# Side-chain substitutions in a minibinder modelled against GTP cyclohydrolase I

Target sequence: MIERPAKKTAHLTSPHADRFGCASGRLMGLAKASAGIPRSKPTQAEAEAAVRVLIEWAGDDPNREGLIDTPERVARSYRELFSGYDVDPRDYLKRTFDEVGGYDELVVLTDIRVVSFCEHHMLPVTGRAHVGYLPSNCVVGISKLARVVHAFARRLQIQEKLTAEIAEAIQDILEPQGVGVVIEAEHSCMTLC

Starting binder sequence: MKKYEFSEKTKRRLEFIEKLNDEDISVVIRPSENIISQDILLEKFEELLKKAGFDIELKFKKK

Predicted starting complex, target first:
Amino acid sequence: MIERPAKKTAHLTSPHADRFGCASGRLMGLAKASAGIPRSKPTQAEAEAAVRVLIEWAGDDPNREGLIDTPERVARSYRELFSGYDVDPRDYLKRTFDEVGGYDELVVLTDIRVVSFCEHHMLPVTGRAHVGYLPSNCVVGISKLARVVHAFARRLQIQEKLTAEIAEAIQDILEPQGVGVVIEAEHSCMTLC
Amino acid sequence: MKKYEFSEKTKRRLEFIEKLNDEDISVVIRPSENIISQDILLEKFEELLKKAGFDIELKFKKK
């Protein structure tokens, strides 16, 4: 086990007031956009057929006893694993409450489970997310932070993009004094090599 | 390369990625222009990092 290195220093870009274009009003307009724009949707049977093809491509027999139900199970599981495409994750941040006074209180949720898939090979990326923001005017319920993370994660992803998308969503909609997102994850492609 | 590219502004806000064993660690900390206290912001996000298992000092970049 590698010990965490002794103290590191990370440098943040200092913000400047060069974009005060009424972000809250613009965010309300952006909140009308839906990330779940419908696409051509294959049937369950078509998804199962594709899985059968991949089993054959890998060199195995999709009709053997251990694999006969695998196409159905894989197709069904994708509905949950990629359910982030069915929602606009930003919608979980729309119901806000006015913050009363706590400008020095971090709103934080740690150890949010992340299950995602790398968009390069559709291999699993699993780990944890830790999310916090320092409120200015608005807060959301803590459970909504977890839902935002899960919704962005349940897509084909790149870890750095996932981290940035969560931070951007919170920043744009809640307009906090600051937002922090930490994701630590294991990539199956690293272990399979 | 990836299809997703961060803007140059976002890339400057990503201070580091550290790999521990088979894990990648991604960190985004984004202060905004409406900060009431820089010291409080740095303190609180250092707390977040510590809860995530990292003892990292945060500073604003000098101009």
């Amino acid at each position: 086990m590698i010990e965490r290195p002794a103290k590191k220093t990370a440098h943040l870009t200092s913000p400047h007031a060069d974009r005060f274009g009424c972000a809250s009003g613009r965010l309300m307009g952006l909140a009308k956009a839906s990330a779940g724009i419908p696409r051509s949707k294959p049937t369950q049977a078509e998804a199962e057929a594709a899985v059968r093809v991949l089993i054959e491509w890998a060199g195995d027999d999709p009709n053997r006893e251990g694999l006969i139900d695998t196409p159905e199970r894989v197709a069904r599981s994708y509905r949950e694993l990629f359910s982030g495409y069915d929602v606009d994750p930003r919608d979980y941040l729309k119901r806000t409450f006015d913050e009363v006074g706590g400008y020095d209180e971090l709103v934080v949720l740690t150890d949010i489970r992340v299950v995602s898939f790398c968009e390069h090979h559709m291999l699993p990326v699993t780990g944890r997310a830790h999310v916090g923001y320092l409120p200015s005017n608005c807060v959301v319920g803590i459970s909504k932070l977890a839902r935002v993370v899960h919704a962005f994660a349940r897509r084909l992803q790149i870890q750095e993009k996932l981290t940035a998308e969560i931070a951007e969503a919170i920043q744009d909609i809640l307009e906090p004094q600051g937002v922090g997102v930490v994701i630590e994850a294991e990539h199956s492609c690293m272990t399979l090599c | 390369m990836k299809k997703y590219e961060f803007s140059e502004k976002t890339k400057r806000r990503l201070e580091f990625i550290e790999k521990l064993n088979d894990e990648d660690i991604s960190v985004v900390i984004r202060p905004s222009e409406n900060i009431i206290s820089q010291d409080i912001l740095l303190e609180k996000f250092e707390e977040l990092l510590k809860k995530a298992g990292f003892d990292i000092e945060l500073k604003f970049k000098k101009k």

The site on GTP cyclohydrolase I comprised an exposed strand around Val179–Ala185 and the neighbouring helix, Gln159–Gln171. In the starting design, the 63-residue binder's third strand paired with that strand, while its helix lay against the target's sheet. All structures and outcomes were computed, and none was measured experimentally. Each step was compared with the working design, the best so far; residues belong to the binder unless assigned to the target.

## 1. Positions 23 and 30

p.Glu23Asp + p.Arg30Lys gave a large predicted loss. Glu23 had only grazed target Ala185, while Arg30 had rested on target Gln171 and paired its backbone with target Val179. Both charges were conserved, yet the variant had no reliable pose from which to explain the loss.

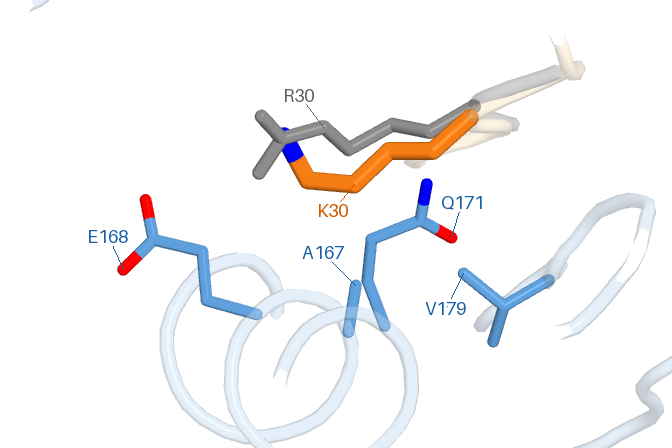
p.Arg30Lys near target Ala167, Gln171 and Val179, with the old side chain gray, the new one orange and target residues blue. Each close-up shows one of several predicted models, with close polar atoms joined by dashes; the text follows the consensus of the predictions, so the two can differ.

## 2. Positions 25 and 30

p.Ile25Val + p.Arg30Leu was predicted to improve binding and became the working design. Val25 still lay against target Glu184. Leu30 kept the backbone pairing and packed against target Ala167 and Val179 as well as Gln171, suggesting that this partly nonpolar patch suited a compact hydrophobic side chain.

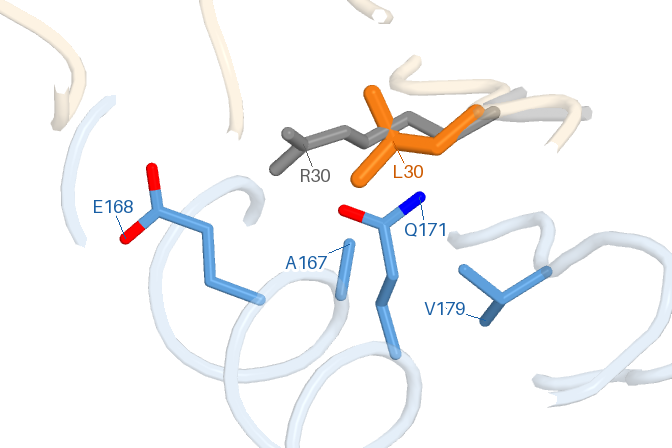
p.Arg30Leu beside target Ala167, Glu168, Gln171 and Val179.

## 3. Positions 6 and 52

With p.Phe6Leu + p.Ala52Leu, the modelled interaction became much weaker. Leu6 lost the phenyl ring's contact with target Ala164, and Leu52 retained target His130 but lost Val182. Hydrogen bonds from Ser32, Asn34 and Ile36 also disappeared, perhaps because the bulkier residue 52 disturbed the helix's seating.

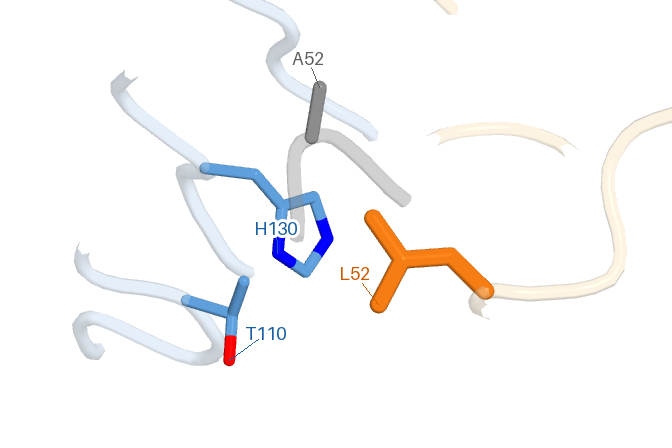
p.Ala52Leu near target Thr110 and His130, with the old binder laid onto the new pose.

## 4. Positions 10 and 63

p.Thr10Asn + p.Lys63Glu produced a predicted gain and was carried forward. Thr10 had hydrogen-bonded to target Glu168; the asparagine amide, both donor and acceptor, reached target Gln171 too. Glu63 merely brushed target Thr13 and Ser14, making Asn10 the likelier contributor.

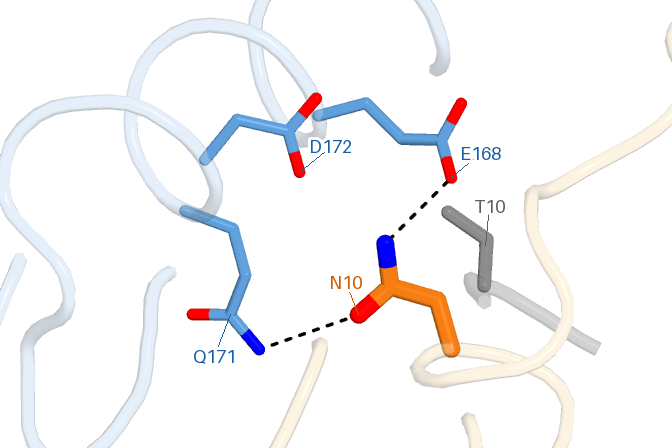
p.Thr10Asn beside target Glu168, Gln171 and Asp172.

## 5. Positions 31 and 54

p.Pro31Ala + p.Phe54Val was predicted to be neutral and was not retained. Ala31 gave up proline's packing on target Pro15 and its backbone hydrogen bond to target Gln171, while Asn10 switched from target Gln171 to Asp172. Neither residue at 54 engaged the target consistently.

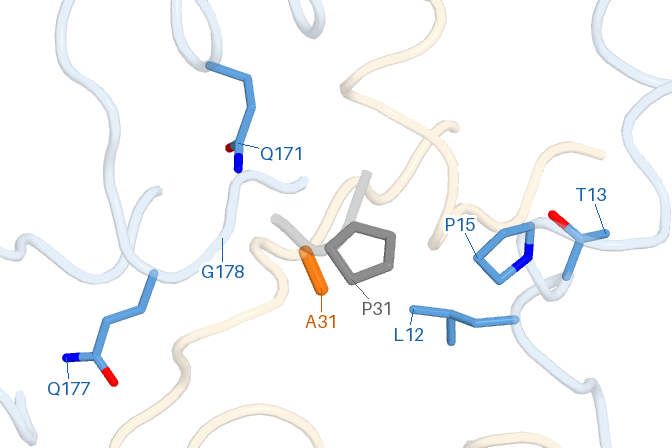
p.Pro31Ala near target Leu12, Pro15, Gln171 and Gln177.

## 6. Positions 24 and 28

The p.Asp24Pro + p.Val28Thr variant was expected to be a much weaker binder. Both positions kept their contacts, but the pose moved and Tyr4 lost packing against the target helix. Proline may have strained the strand, or threonine's hydroxyl may have suited target Ala164 and Ala167 poorly.

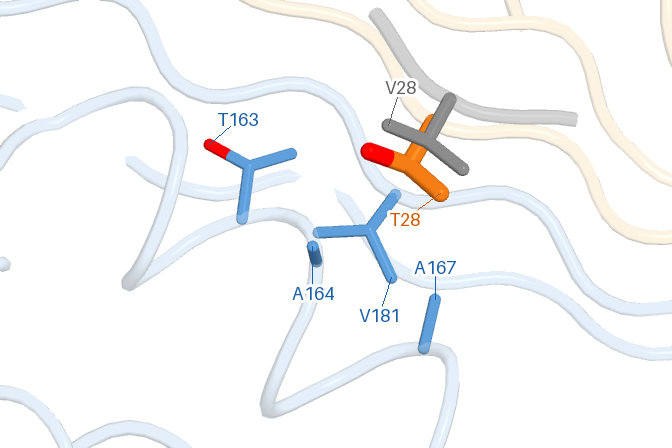
p.Val28Thr beside target Thr163, Ala164, Ala167 and Val181, with the old binder laid onto the new pose.

## 7. Positions 26 and 41

p.Ser26His + p.Leu41Gln was predicted to impair binding severely, and no dependable pose emerged. Ser26 had hydrogen-bonded to target Gln159 and Thr163, where an imidazole ring might not fit. Leu41, which had packed against target Gln177, simultaneously became polar, so either change could have been responsible.

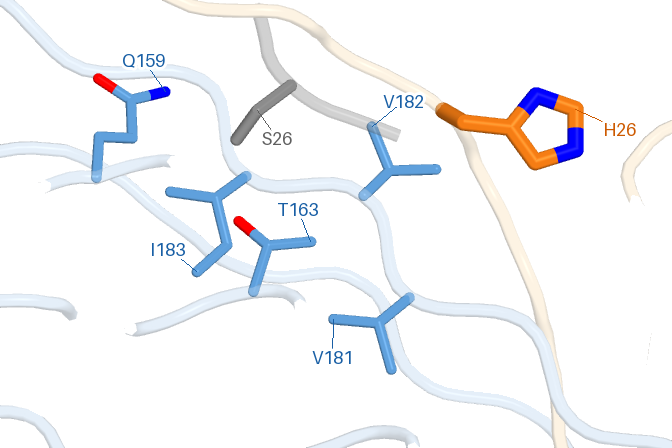
p.Ser26His near target Gln159, Thr163 and Ile183, with the variant laid onto the earlier design's pose.

## 8. Positions 10 and 23

A predicted loss followed p.Asn10Tyr + p.Glu23Phe. Tyr10 traded hydrogen bonds with target Glu168 and Gln171 for packing there and bonding to target Asp172. Phe23 removed the like-charge proximity to target Glu184 and Glu186, but also a salt bridge with target Arg128. Aromatic packing apparently did not compensate on these polar surfaces.

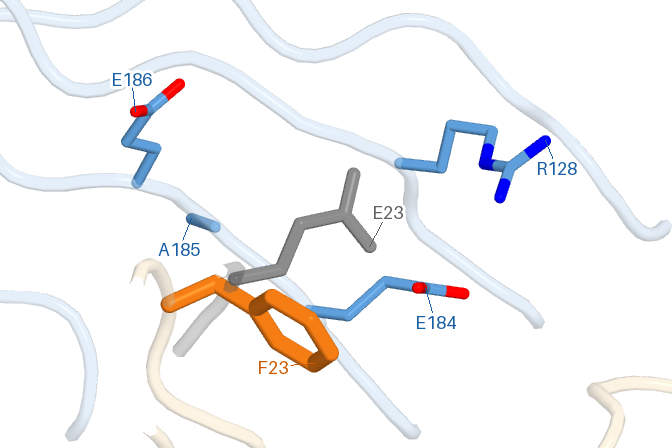
p.Glu23Phe beside target Arg128, Glu184, Ala185 and Glu186.

## 9. Positions 9 and 14

p.Lys9Leu + p.Leu14Ile weakened the modelled interaction. Uncharged Leu9 could not keep the salt bridge to target Asp172, and β-branched Ile14 lost leucine's packing on target Ala10 and Leu12. The pose also shifted, obscuring which loss mattered.

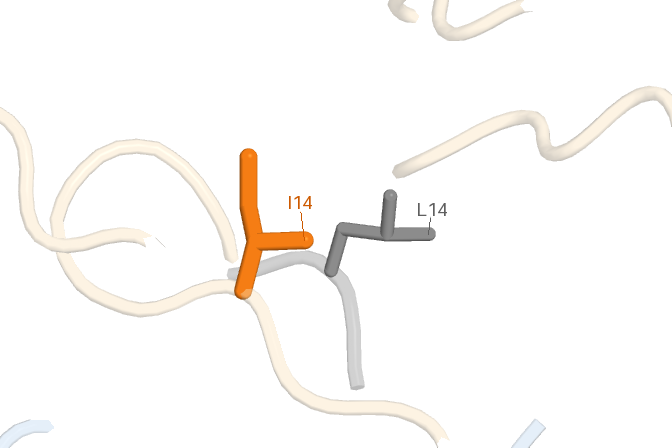
p.Leu14Ile, with the old binder laid onto the new pose and no target residue close enough to draw.

## 10. Positions 41 and 57

p.Leu41Met + p.Glu57Met was predicted to be strongly deleterious. Flexible Met41 left target Gln177 for Leu134, Gly178 and Val179, while residue 57 lost its backbone pairing with target Lys8 and Ala10. The binder moved, so either repacking or lost pairing may have contributed.

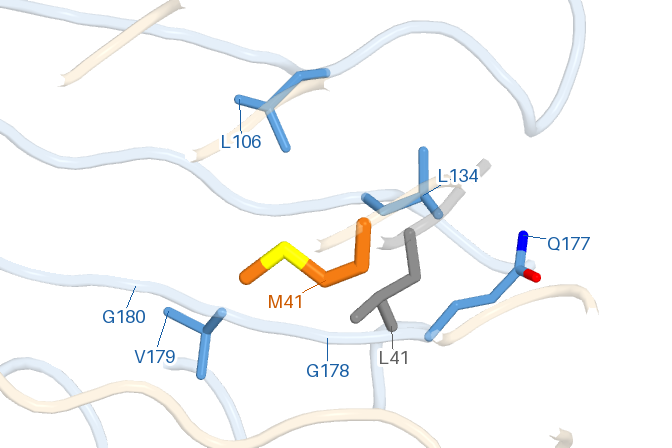
p.Leu41Met among target Leu106, Leu134 and Gln177–Gly180.

## 11. Positions 22 and 26

For p.Asp22Ser + p.Ser26Pro, the predicted loss was large, and the binder could not be placed reliably. Asp22 had only skimmed target Glu186, whereas Ser26 had paired with the backbone of target Ile183. Proline lacks both a backbone NH and a hydroxyl, making it the more plausible cause.

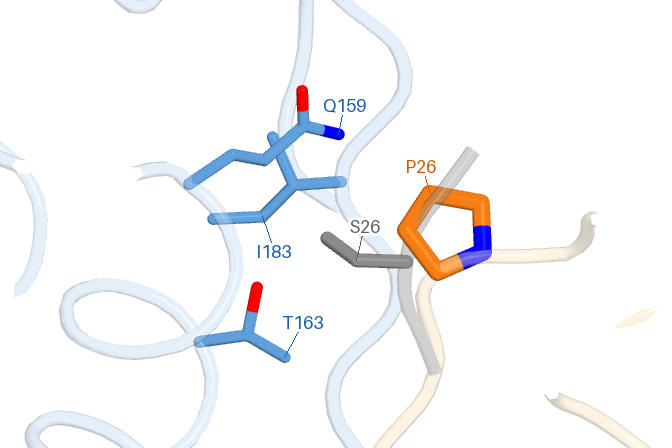
p.Ser26Pro near target Gln159, Thr163 and Ile183.

## 12. Positions 4 and 35

p.Tyr4Val + p.Ile35Leu made the modelled interaction far weaker. Tyr4 had lain along the target helix, hydrogen-bonding to its Glu168; in a shifted pose, the smaller Val4 met target Thr9 and Ala10 instead. Leu35 lost isoleucine's packing on target Pro15 and hardly reached target Gln177.

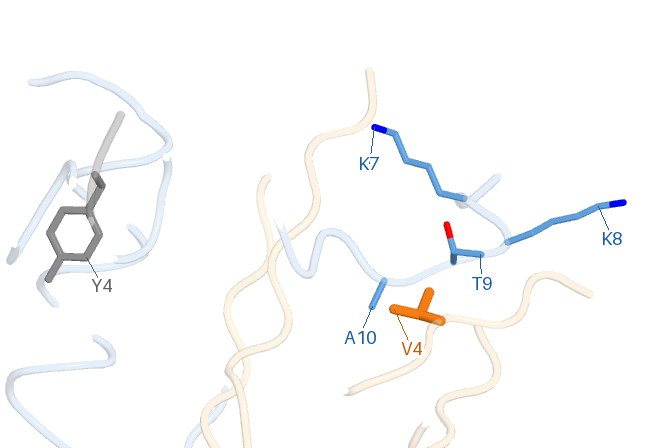
p.Tyr4Val near target Lys7–Ala10, with the old binder laid onto the new pose.

## 13. Positions 4 and 23

p.Tyr4Phe + p.Glu23Lys was expected to be a stronger binder and became the working design. Lys23 gave up the salt bridge to target Arg128 but placed positive charge near target Glu184 and Glu186, plausibly relieving repulsion. As the pose shifted, Arg13 formed a salt bridge with target Glu168 and Ile17 met target Gln159. Phe4 had no persistent target contact, so losing tyrosine's contacts was unlikely by itself to explain step 12.

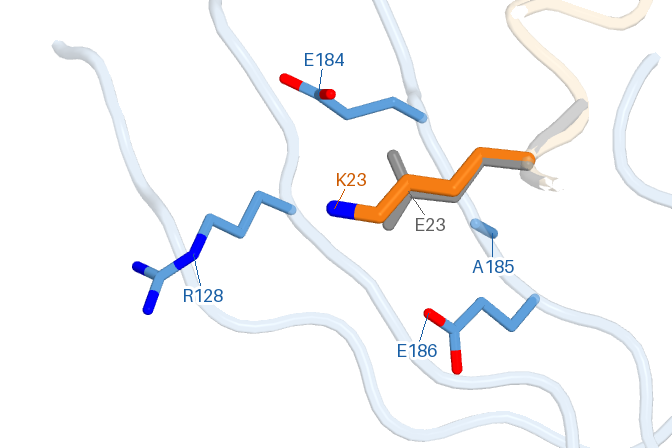
p.Glu23Lys beside target Arg128, Glu184, Ala185 and Glu186.

## 14. Positions 15 and 37

p.Glu15Asp + p.Ser37Leu brought a large predicted loss. The shorter Asp15 lost marginal contacts with target Glu160 and Ala164. Leu37 packed against target Asp104 and Gln177, which serine had only grazed, but the pose changed. Hydrogen bonds from Ser32 to target Pro176 and Ile36 to target Gln177 broke, suggesting crowding of the loop.

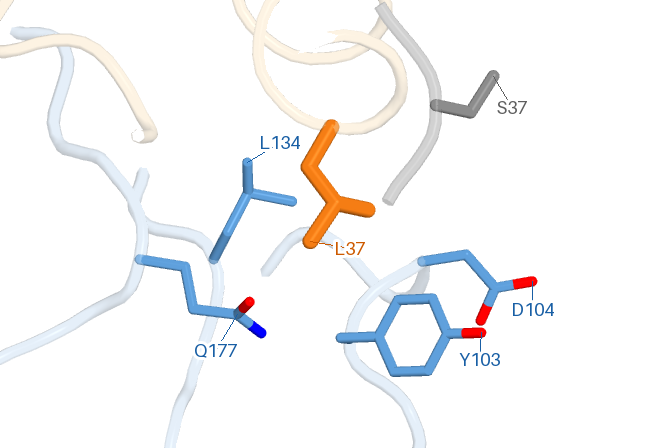
p.Ser37Leu near target Tyr103, Asp104, Leu134 and Gln177, with the old binder laid onto the new pose.

## 15. Positions 22 and 24

p.Asp22Gly + p.Asp24Pro was predicted to impair binding. Gly22 lost a faint contact with target Glu186. Pro24 preserved backbone bonds to target Gln159 and Ala185 but no longer packed on target His187. As in step 6, proline may have constrained the strand unfavourably, although it was never tested alone.

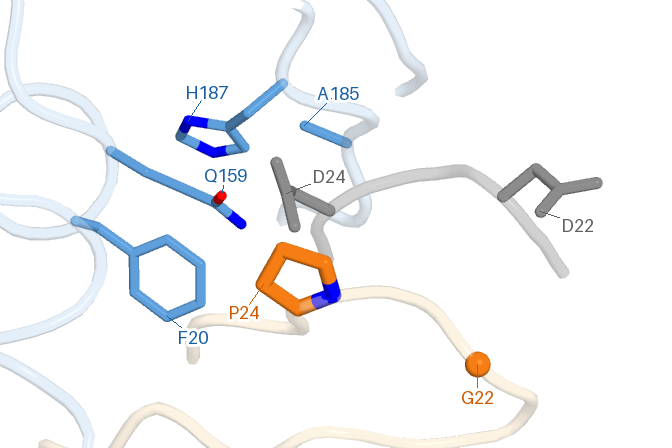
p.Asp22Gly + p.Asp24Pro near target Phe20, Gln159, Ala185 and His187, with the old binder laid onto the new pose.

## What the predictions favoured

The best design overall came from step 13 and combined p.Tyr4Phe + p.Thr10Asn + p.Glu23Lys + p.Ile25Val + p.Arg30Leu + p.Lys63Glu. It had a confidently modelled interface and was predicted to bind far better than the starting design.

Final binder sequence: MKKFEFSEKNKRRLEFIEKLNDKDVSVVILPSENIISQDILLEKFEELLKKAGFDIELKFKKE

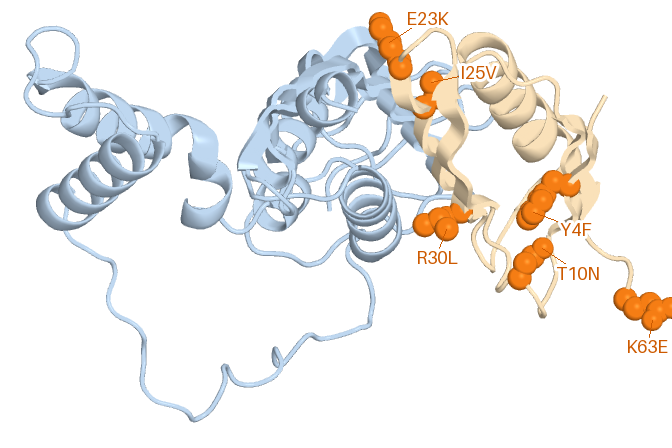
The final complex, with the target pale blue, the binder pale orange and side chains differing from the start as orange spheres.

Because substitutions came in pairs, individual preferences remained inferences. The predictions favoured a strand pairing residues 24, 26, 28 and 30 with target Ala185, Ile183, Val181 and Val179. Position 26 suited a small hydroxyl facing target Gln159 and Thr163, while 28 and 30 suited aliphatic side chains against target Ala167. Lysine at 23 and arginine at 13 complemented nearby target glutamates. Ser32 and Ile36 anchored the loop at target Gln177, and nonpolar Leu41, Phe45, Leu48 and Ala52 covered the target's sheet.

The predictions argued against proline at 24 or 26, added bulk at 26, 37 or 52, and polar replacements at 28 or 41.